# Substitutions in a minibinder against a CHY-type domain

A histidine on a short helix, flanked by aromatic, aliphatic and acidic side chains, marks the binding site on the target, a CHY-type domain-containing protein from the Terrabacteria group. The binder is a 70-residue design with two helices and a C-terminal loop. All structures and changes in binding described here come from computation, not experiment.

Target sequence: MADSAANVQYIKVFGVGVYGVEVDSQTRCRHYRQLIDVIAIKCSCCERYYPCFQCHQELTGRAPQVWPAAPDAEPAVLCGVCGHQLRASDYLQAHNCPKCQALFNPGCKAHKELYFEV

Starting binder: NEEEAFLATKREYEIIKAKYYTLLALIESGIASSPAAKRLLARLLREKRMVRKRYALFLMKRYKNDPNGP

Predicted starting complex, target first:
């Protein structure tokens, strides 16, 4: 059938896996397809990158679990443009990817409590 | 109603977050170093985490497909 479980969207961005629904090559998804929607965020429950909480909810049936925002935490934000991985603490202070300068959607930070331990 | 519950939970989260980070700053600066202060910090963190989970449920419902970003 056309939409079996094998149709779950999965991509690699410079070797880093991203799970989502209708994910493009720069980690936009069915839910967020603006030019600046170029990040994926790691969920602590499964240690996988998803473009948004709705992708996580649709694929797993559960709300995402937050990632630590301490300065010494492991990276948990992926730039979908260049594959650079940022710590949550660095992402929350950045408007652009520090490696490739791609602009990040500033609206994502309005929902930071969904993704990070803040 | 649901809007009132959302705003109440948001306010509750802001209050517990302020308590937690205020005490954390006092501990990290050395002003508050007692075992009792550290135990209170642990309790505030647990409460903060519980309230955040409730707040997150409201956020997911309220901002489903929000065009302002994930």
């Amino acid at each position: 059938m056309a939409d079996s479980a094998a149709n779950v969207q999965y991509i690699k961005v410079f070797g880093v896996g991203v799970y989502g629904v209708e994910v493009d090559s720069q980690t936009r998804c069915r839910h967020y397809r603006q030019l600046i929607d170029v990040i994926a965020i790691k969920c602590s429950c499964c240690e996988r990158y998803y473009p948004c909480f709705q992708c996580h909810q649709e694929l797993t049936g559960r709300a995402p679990q937050v990632w630590p925002a301490a300065p010494d935490a492991e990276p948990a934000v992926l730039c979908g443009v260049c594959g650079h991985q940022l710590r949550a603490s660095d992402y929350l202070q950045a408007h652009n990817c520090p490696k490739c300068q791609a602009l990040f959607n500033p609206g994502c930070k309005a929902h930071k409590e969904l993704y990070f331990e803040v | 109603n649901e809007e009132e519950a959302f705003l109440a939970t948001k306010r509750e989260y802001e209050i517990i977050k302020a308590k937690y980070y205020t005490l954390l700053a006092l501990i990290e600066s050395g002003i508050a170093s007692s075992p009792a202060a550290k135990r209170l910090l642990a309790r505030l963190l647990r409460e903060k985490r519980m309230v955040r989970k409730r707040y997150a449920l409201f956020l997911m419902k309220r901002y489903k497909n929000d065009p302002n970003g994930p």

Each candidate carries substitutions in the binder and is compared with its parent, the best design so far.

## 1. Y63F

Binder Tyr63, in helix 2, packs against target His111. Removing its hydroxyl is predicted to be tolerated. Phe63 keeps the contact, suggesting that the ring suffices. The parent stays.

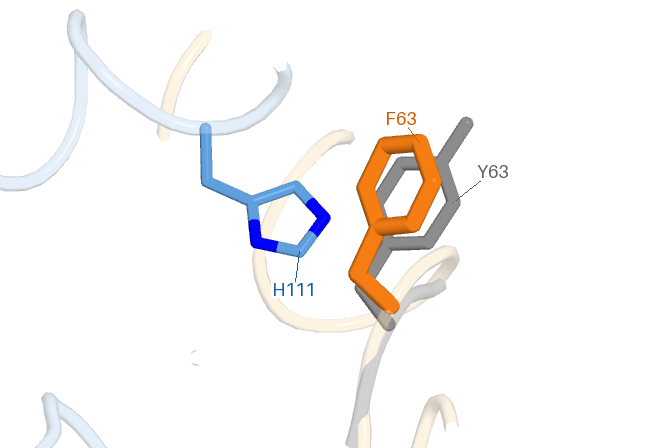
Y63F beside target His111, with the old side chain gray, the new one orange and target residues blue. Dashes in these pictures mark polar contacts in a single prediction; the description keeps to bonds found in a majority of the models.

## 2. E28R and K53E

Neither Glu28 in binder helix 1 nor Lys53 in helix 2 touches the target consistently. The candidate is superior by the score and becomes the parent. Arg28 remains unengaged, while Glu53 forms a salt bridge with target Arg62. Target Glu117 trades its bridge with binder Arg49 for contacts with Tyr13, Lys17 and Tyr21. Removing a positive charge near Arg62 may help, although neither substitution is tested alone.

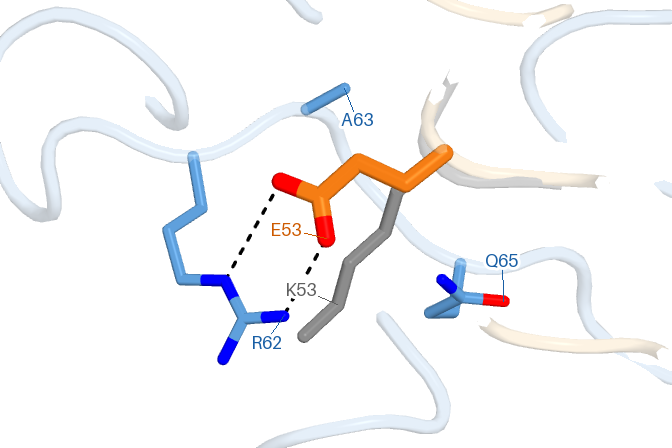
K53E near target Arg62, Ala63 and Gln65, with the old binder laid onto the new pose.

## 3. K48V, D66N and G69A

Binder Lys48, in helix 2, pairs with target Glu117, while loop residues Asp66 and Gly69 hydrogen-bond to target His111. The combination is predicted to be damaging and is discarded. Val48 loses contact, Asn66 merely packs against His111, and Ala69 reaches target Tyr32 and Gly107. The lost polar interactions may be responsible, even though binder Lys17 now bridges to Glu117.

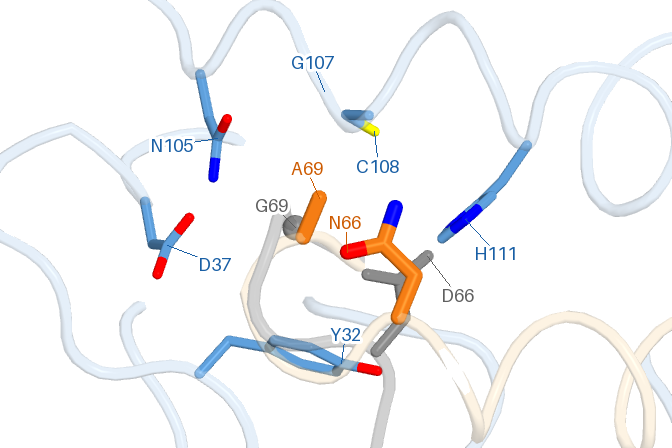
G69A and D66N near target Tyr32, Gly107 and His111.

## 4. R43K

Binder Arg43, in helix 2, has no persistent target contact. Lysine is predicted to be tolerated, leaving the parent in place. It likewise stays off the interface and preserves the charge.

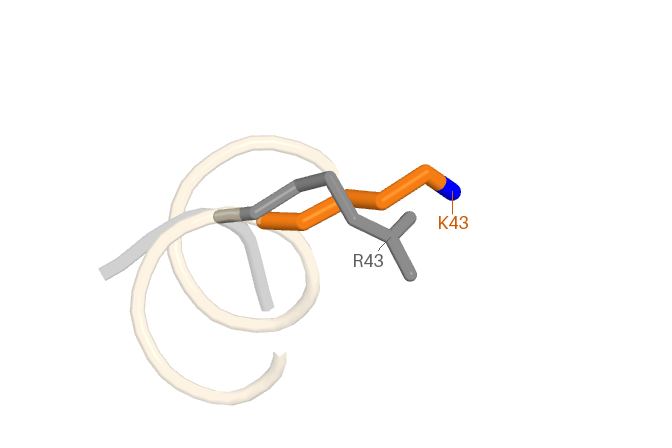
R43K, with no target residue close enough to draw.

## 5. P70Q

The binder's terminal Pro70 rests against target Tyr32, Cys52 and Cys108. The score is essentially unchanged, and the parent stands. Gln70 gives up Cys52 but hydrogen-bonds to the backbone of target Ile39 and Pro51, apparently an even exchange.

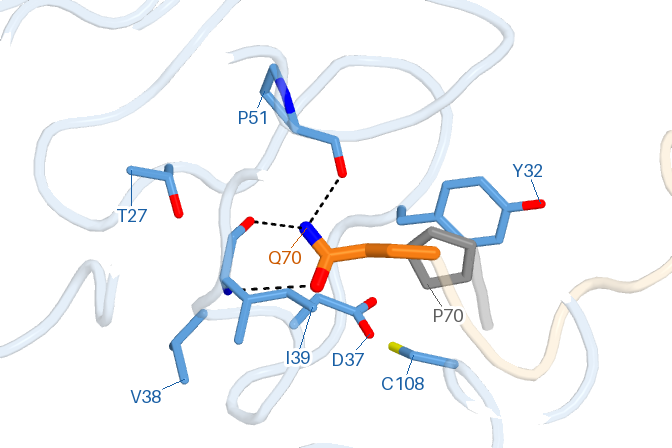
P70Q among target Tyr32, Asp37, Ile39, Pro51 and Cys108.

## 6. R52Y

Binder Arg52, in helix 2, packs on target Val66 and hydrogen-bonds to the backbone of Glu113 and Leu114. Tyrosine is predicted to be advantageous and is carried forward. It keeps the Val66 and Glu113 contacts and adds packing on target Gln65. A neutral side chain may suit this spot because partly burying a charge is costly.

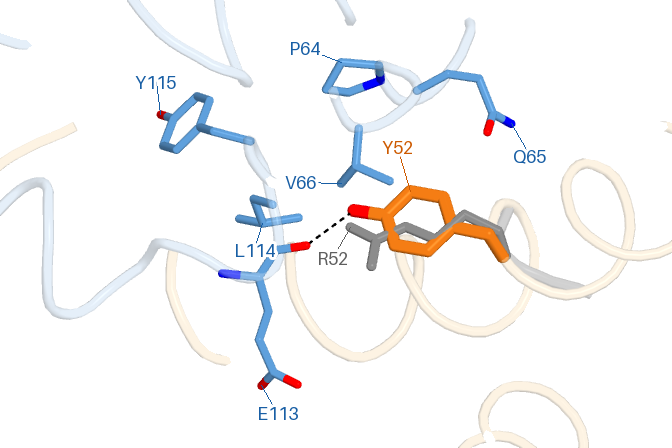
R52Y near target Gln65, Val66, Glu113 and Leu114.

## 7. G69A

The backbone of binder Gly69 hydrogen-bonds to target Tyr32 and His111. Alanine alone is predicted to be tolerated, but is not retained. It loses the Tyr32 bond and packs on target Gly107. This suggests that K48V, D66N or both explain the setback in candidate 3, though the parent differs.

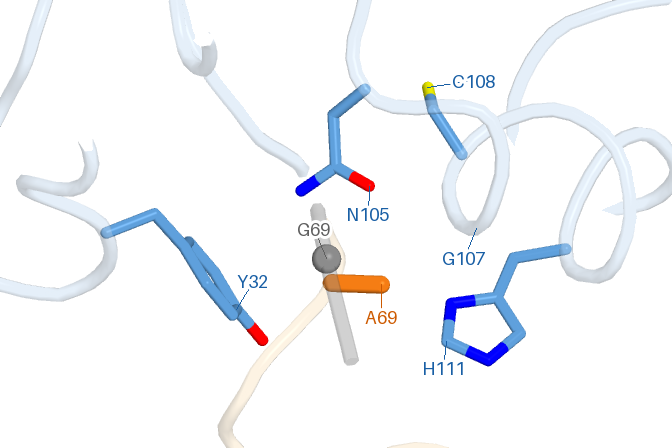
G69A near target Tyr32, Gly107 and His111.

## 8. R43K and R46E

Binder Arg43 and Arg46, in helix 2, both lack stable target contacts. The candidate scores level with the parent, which is kept. Neither replacement engages the target, which probably explains why even a charge reversal matters little.

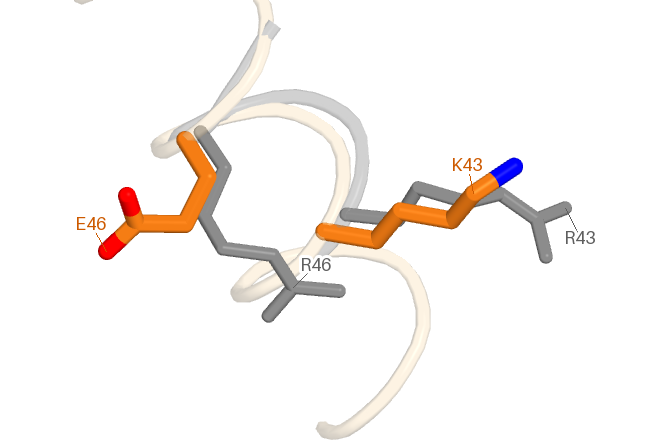
R43K and R46E, with no target residue near enough to show.

## 9. R49M, E53Y and N68S

In the binder, Arg49 packs on target Gln65, Glu53 pairs with target Arg62, and the Asn68 backbone bonds to target Asn105. This candidate is inferior by the score and is dropped. Met49 and Ser68 keep only backbone bonds, while Tyr53 exchanges the salt bridge for packing on target Ala63. Less polar side chains may fit this edge poorly, but their effects cannot be separated.

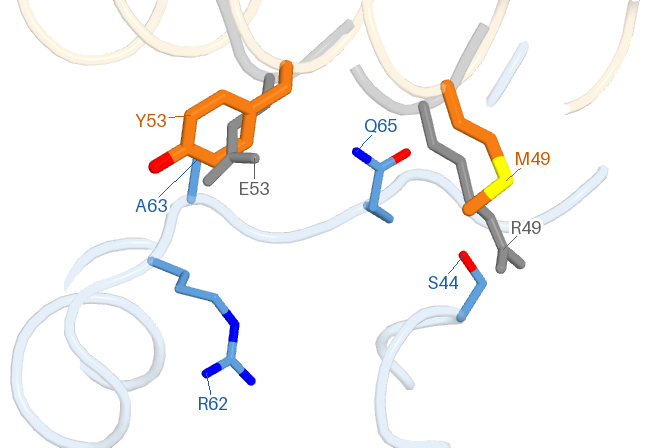
E53Y and R49M near target Arg62, Ala63 and Gln65.

## 10. P70E

Binder Pro70 packs among target Tyr32, Cys52 and Cys108, its backbone bonded to His111. The prediction is that glutamate is damaging, so proline stays. Glu70 only grazes Tyr32 and Cys108 and loses the backbone bond. Since glutamine is tolerated, the likely problem is negative charge in a largely nonpolar pocket bordered by target Asp37.

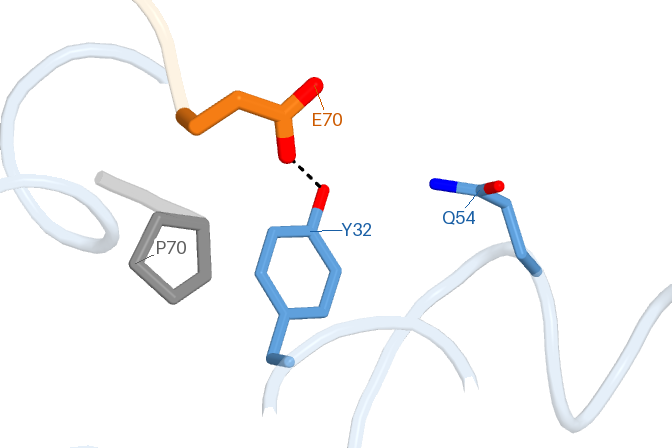
P70E near target Tyr32 and Gln54, with the old binder superposed on the new pose.

## 11. M60W

Binder Met60, in helix 2, covers target Phe53, Ala63 and Leu114. Tryptophan is predicted to be tolerated, and the parent is unchanged. Trp60 keeps Phe53 and Leu114 and swaps Ala63 for Gln54, so the patch seems to accept extra bulk without rewarding it.

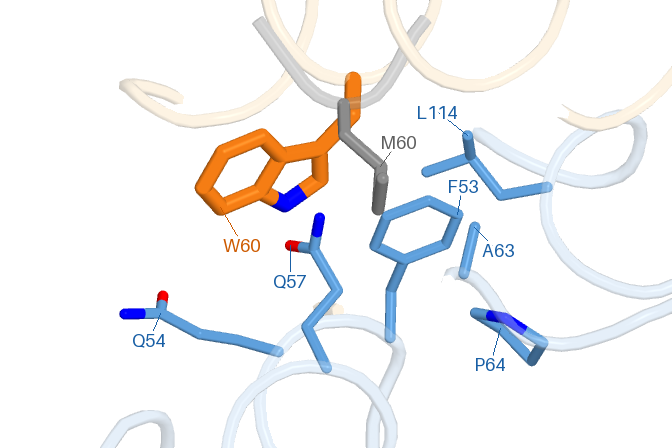
M60W near target Phe53, Gln54, Ala63 and Leu114.

## 12. E53Y, A56F and P70I

Binder Glu53 bridges to target Arg62, Ala56 in helix 2 brushes target Ala63 and Leu114, and Pro70 sits beside target Tyr32. The candidate is far inferior by the score and is set aside. The bridge disappears, Phe56 packs on target Phe53, Ala63, Pro64 and Leu114, and Ile70 reaches target Ile39, Ile41 and Tyr115. The added contacts do not explain the result. Crowding at position 56 is possible, and E53Y recurs from candidate 9.

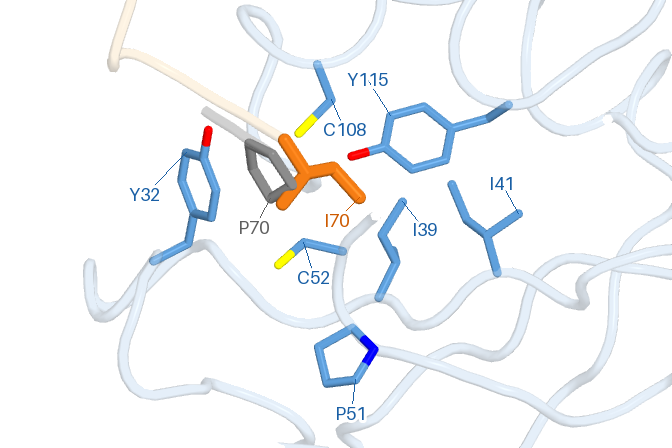
P70I among target Tyr32, Ile39, Ile41, Cys108 and Tyr115.

## 13. Y63H

Binder Tyr63 now lies against target Phe53, His111 and Leu114. With histidine the score barely moves, and tyrosine stays. His63 leaves Phe53 but hydrogen-bonds to target Tyr32 and His111, perhaps offsetting the side-chain bond that binder Asp66 loses to His111.

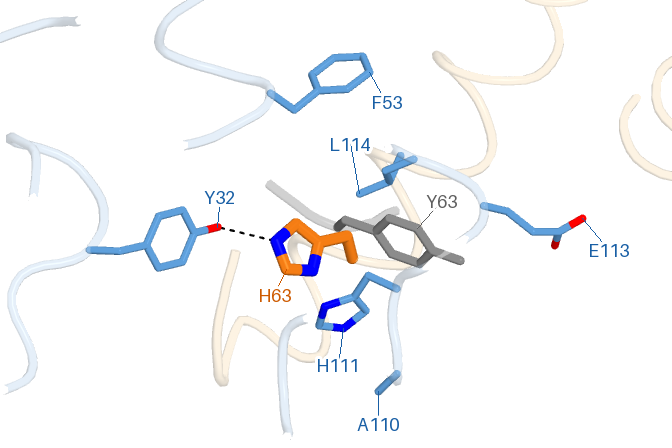
Y63H near target Tyr32, Phe53, His111 and Leu114.

## 14. Y52Q, E53Q and F58H

In binder helix 2, Tyr52 contacts target Gln65, Val66 and Glu113, Glu53 pairs with target Arg62, and Phe58 has no regular partner. Together the substitutions are predicted to be advantageous, giving a new parent. Gln52 keeps only Val66, Gln53 hydrogen-bonds to the target Pro64 backbone, and His58 stays unengaged. The contacts give no clear reason for the gain, but neither the ring at 52 nor the salt bridge at 53 appears essential.

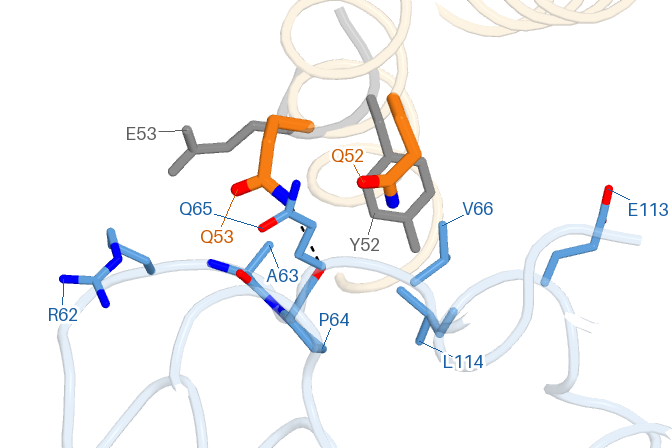
Y52Q and E53Q near target Arg62, Pro64, Gln65 and Val66.

## 15. E14K

Binder Glu14, in helix 1, lies near the like-charged target Glu113. Reversing its charge is predicted to be tolerated, with no change of parent. Lys14 finds no lasting partner, and the original repulsion is presumably weak.

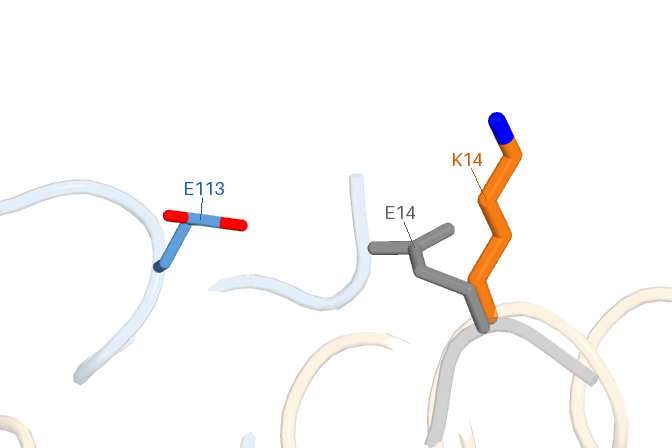
E14K beside target Glu113.

## 16. K17N and Y55K

Binder Lys17, in helix 1, contacts target Glu117 and the Val118 backbone, while Tyr55 in helix 2 packs on and hydrogen-bonds to target Glu113. By the score the pair is inferior, and it is not kept. Asn17 scarcely reaches Glu117, and Lys55 disengages. A new bridge from binder Lys10 to Glu113 apparently fails to compensate.

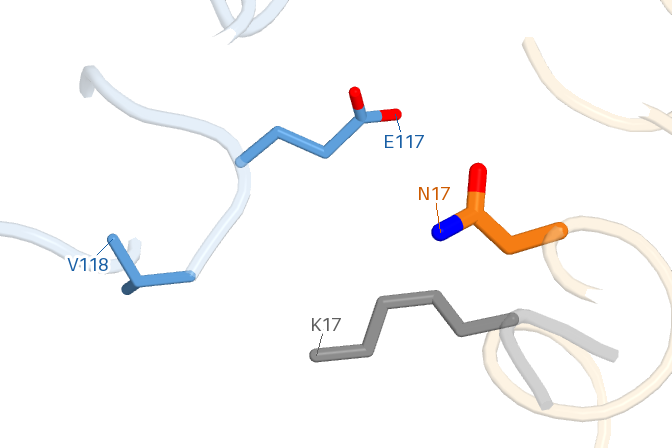
K17N near target Glu117 and Val118.

## 17. Y55N, A56E and L59N

Along binder helix 2, Tyr55 holds target Glu113, Ala56 skims target Ala63, Pro64 and Leu114, and Leu59 packs on Glu113 and Leu114. The set is predicted to be severely damaging and is rejected. Asn55 loses contact, Glu56 presses against Pro64 and Leu114, and Asn59 keeps only Leu114, which binder Met60 releases. Surrounding this leucine with polar groups probably undermines the hydrophobic center of the interface.

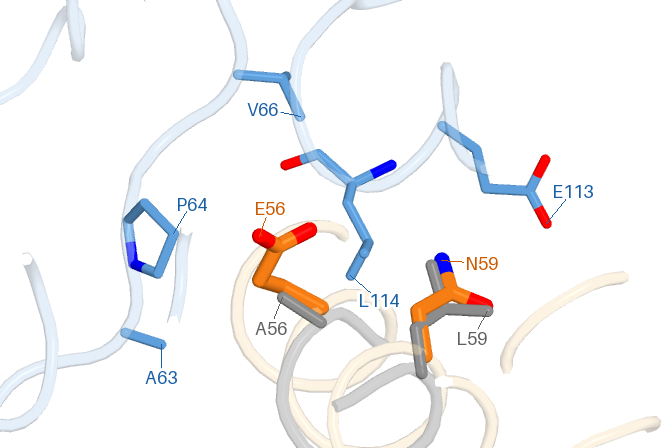
A56E and L59N near target Pro64, Glu113 and Leu114.

## 18. Y13F, L59E and N68L

Binder Tyr13, in helix 1, hydrogen-bonds to target Glu117, Leu59 rests on target Glu113 and Leu114, and the Asn68 backbone bonds to target Asn105. The result is far inferior by the score, so the parent remains. The pose shifts, Phe13 moves to target Val118, and Leu68 keeps the backbone bond. Glu59 bonds to target His111 but puts negative charge beside Glu113. That repulsion and the lost tyrosine hydroxyl are plausible causes, neither isolated.

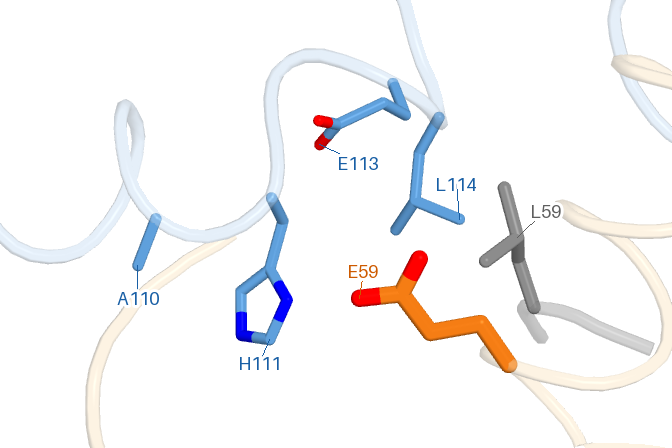
L59E near target His111, Glu113 and Leu114.

## The final design and what the target favors

Candidate 14 is the best overall, carrying E28R, R52Q, K53Q and F58H relative to the start. It is far superior to the start by the score, and its interface is predicted with confidence.

Final binder: NEEEAFLATKREYEIIKAKYYTLLALIRSGIASSPAAKRLLARLLREKRMVQQRYALHLMKRYKNDPNGP

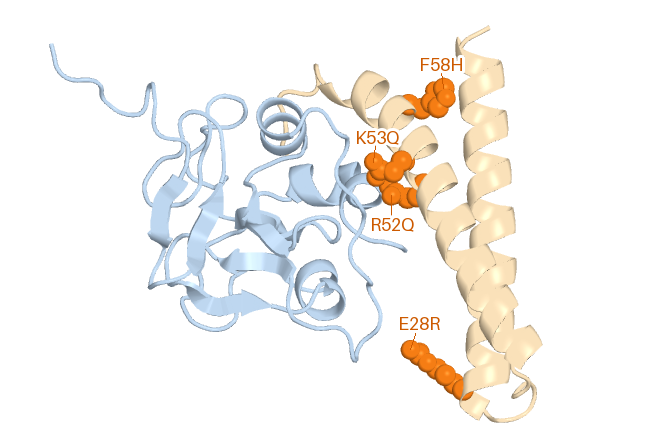
The final complex, with the target pale blue, the binder pale orange and side chains that differ from the start as orange spheres.

The predictions favor hydrophobic binder residues at 59 and 60 over target Leu114 and Phe53, and a ring at 63 against target His111. They favor retaining binder Tyr55 at target Glu113, and Tyr13, Lys17, Tyr21 and Lys48 around target Glu117, although the evidence comes from contacts and combined substitutions. Position 52 does best when neutral, and 53 with glutamine or glutamate. In the binder loop, Asp66 appears worth keeping, and proline or glutamine suits position 70.

The predictions disfavor glutamate at 70. Less certainly, because these changes come only in combinations, they disfavor polar residues at 59, larger side chains at 56, tyrosine at 53 and loss of Tyr55.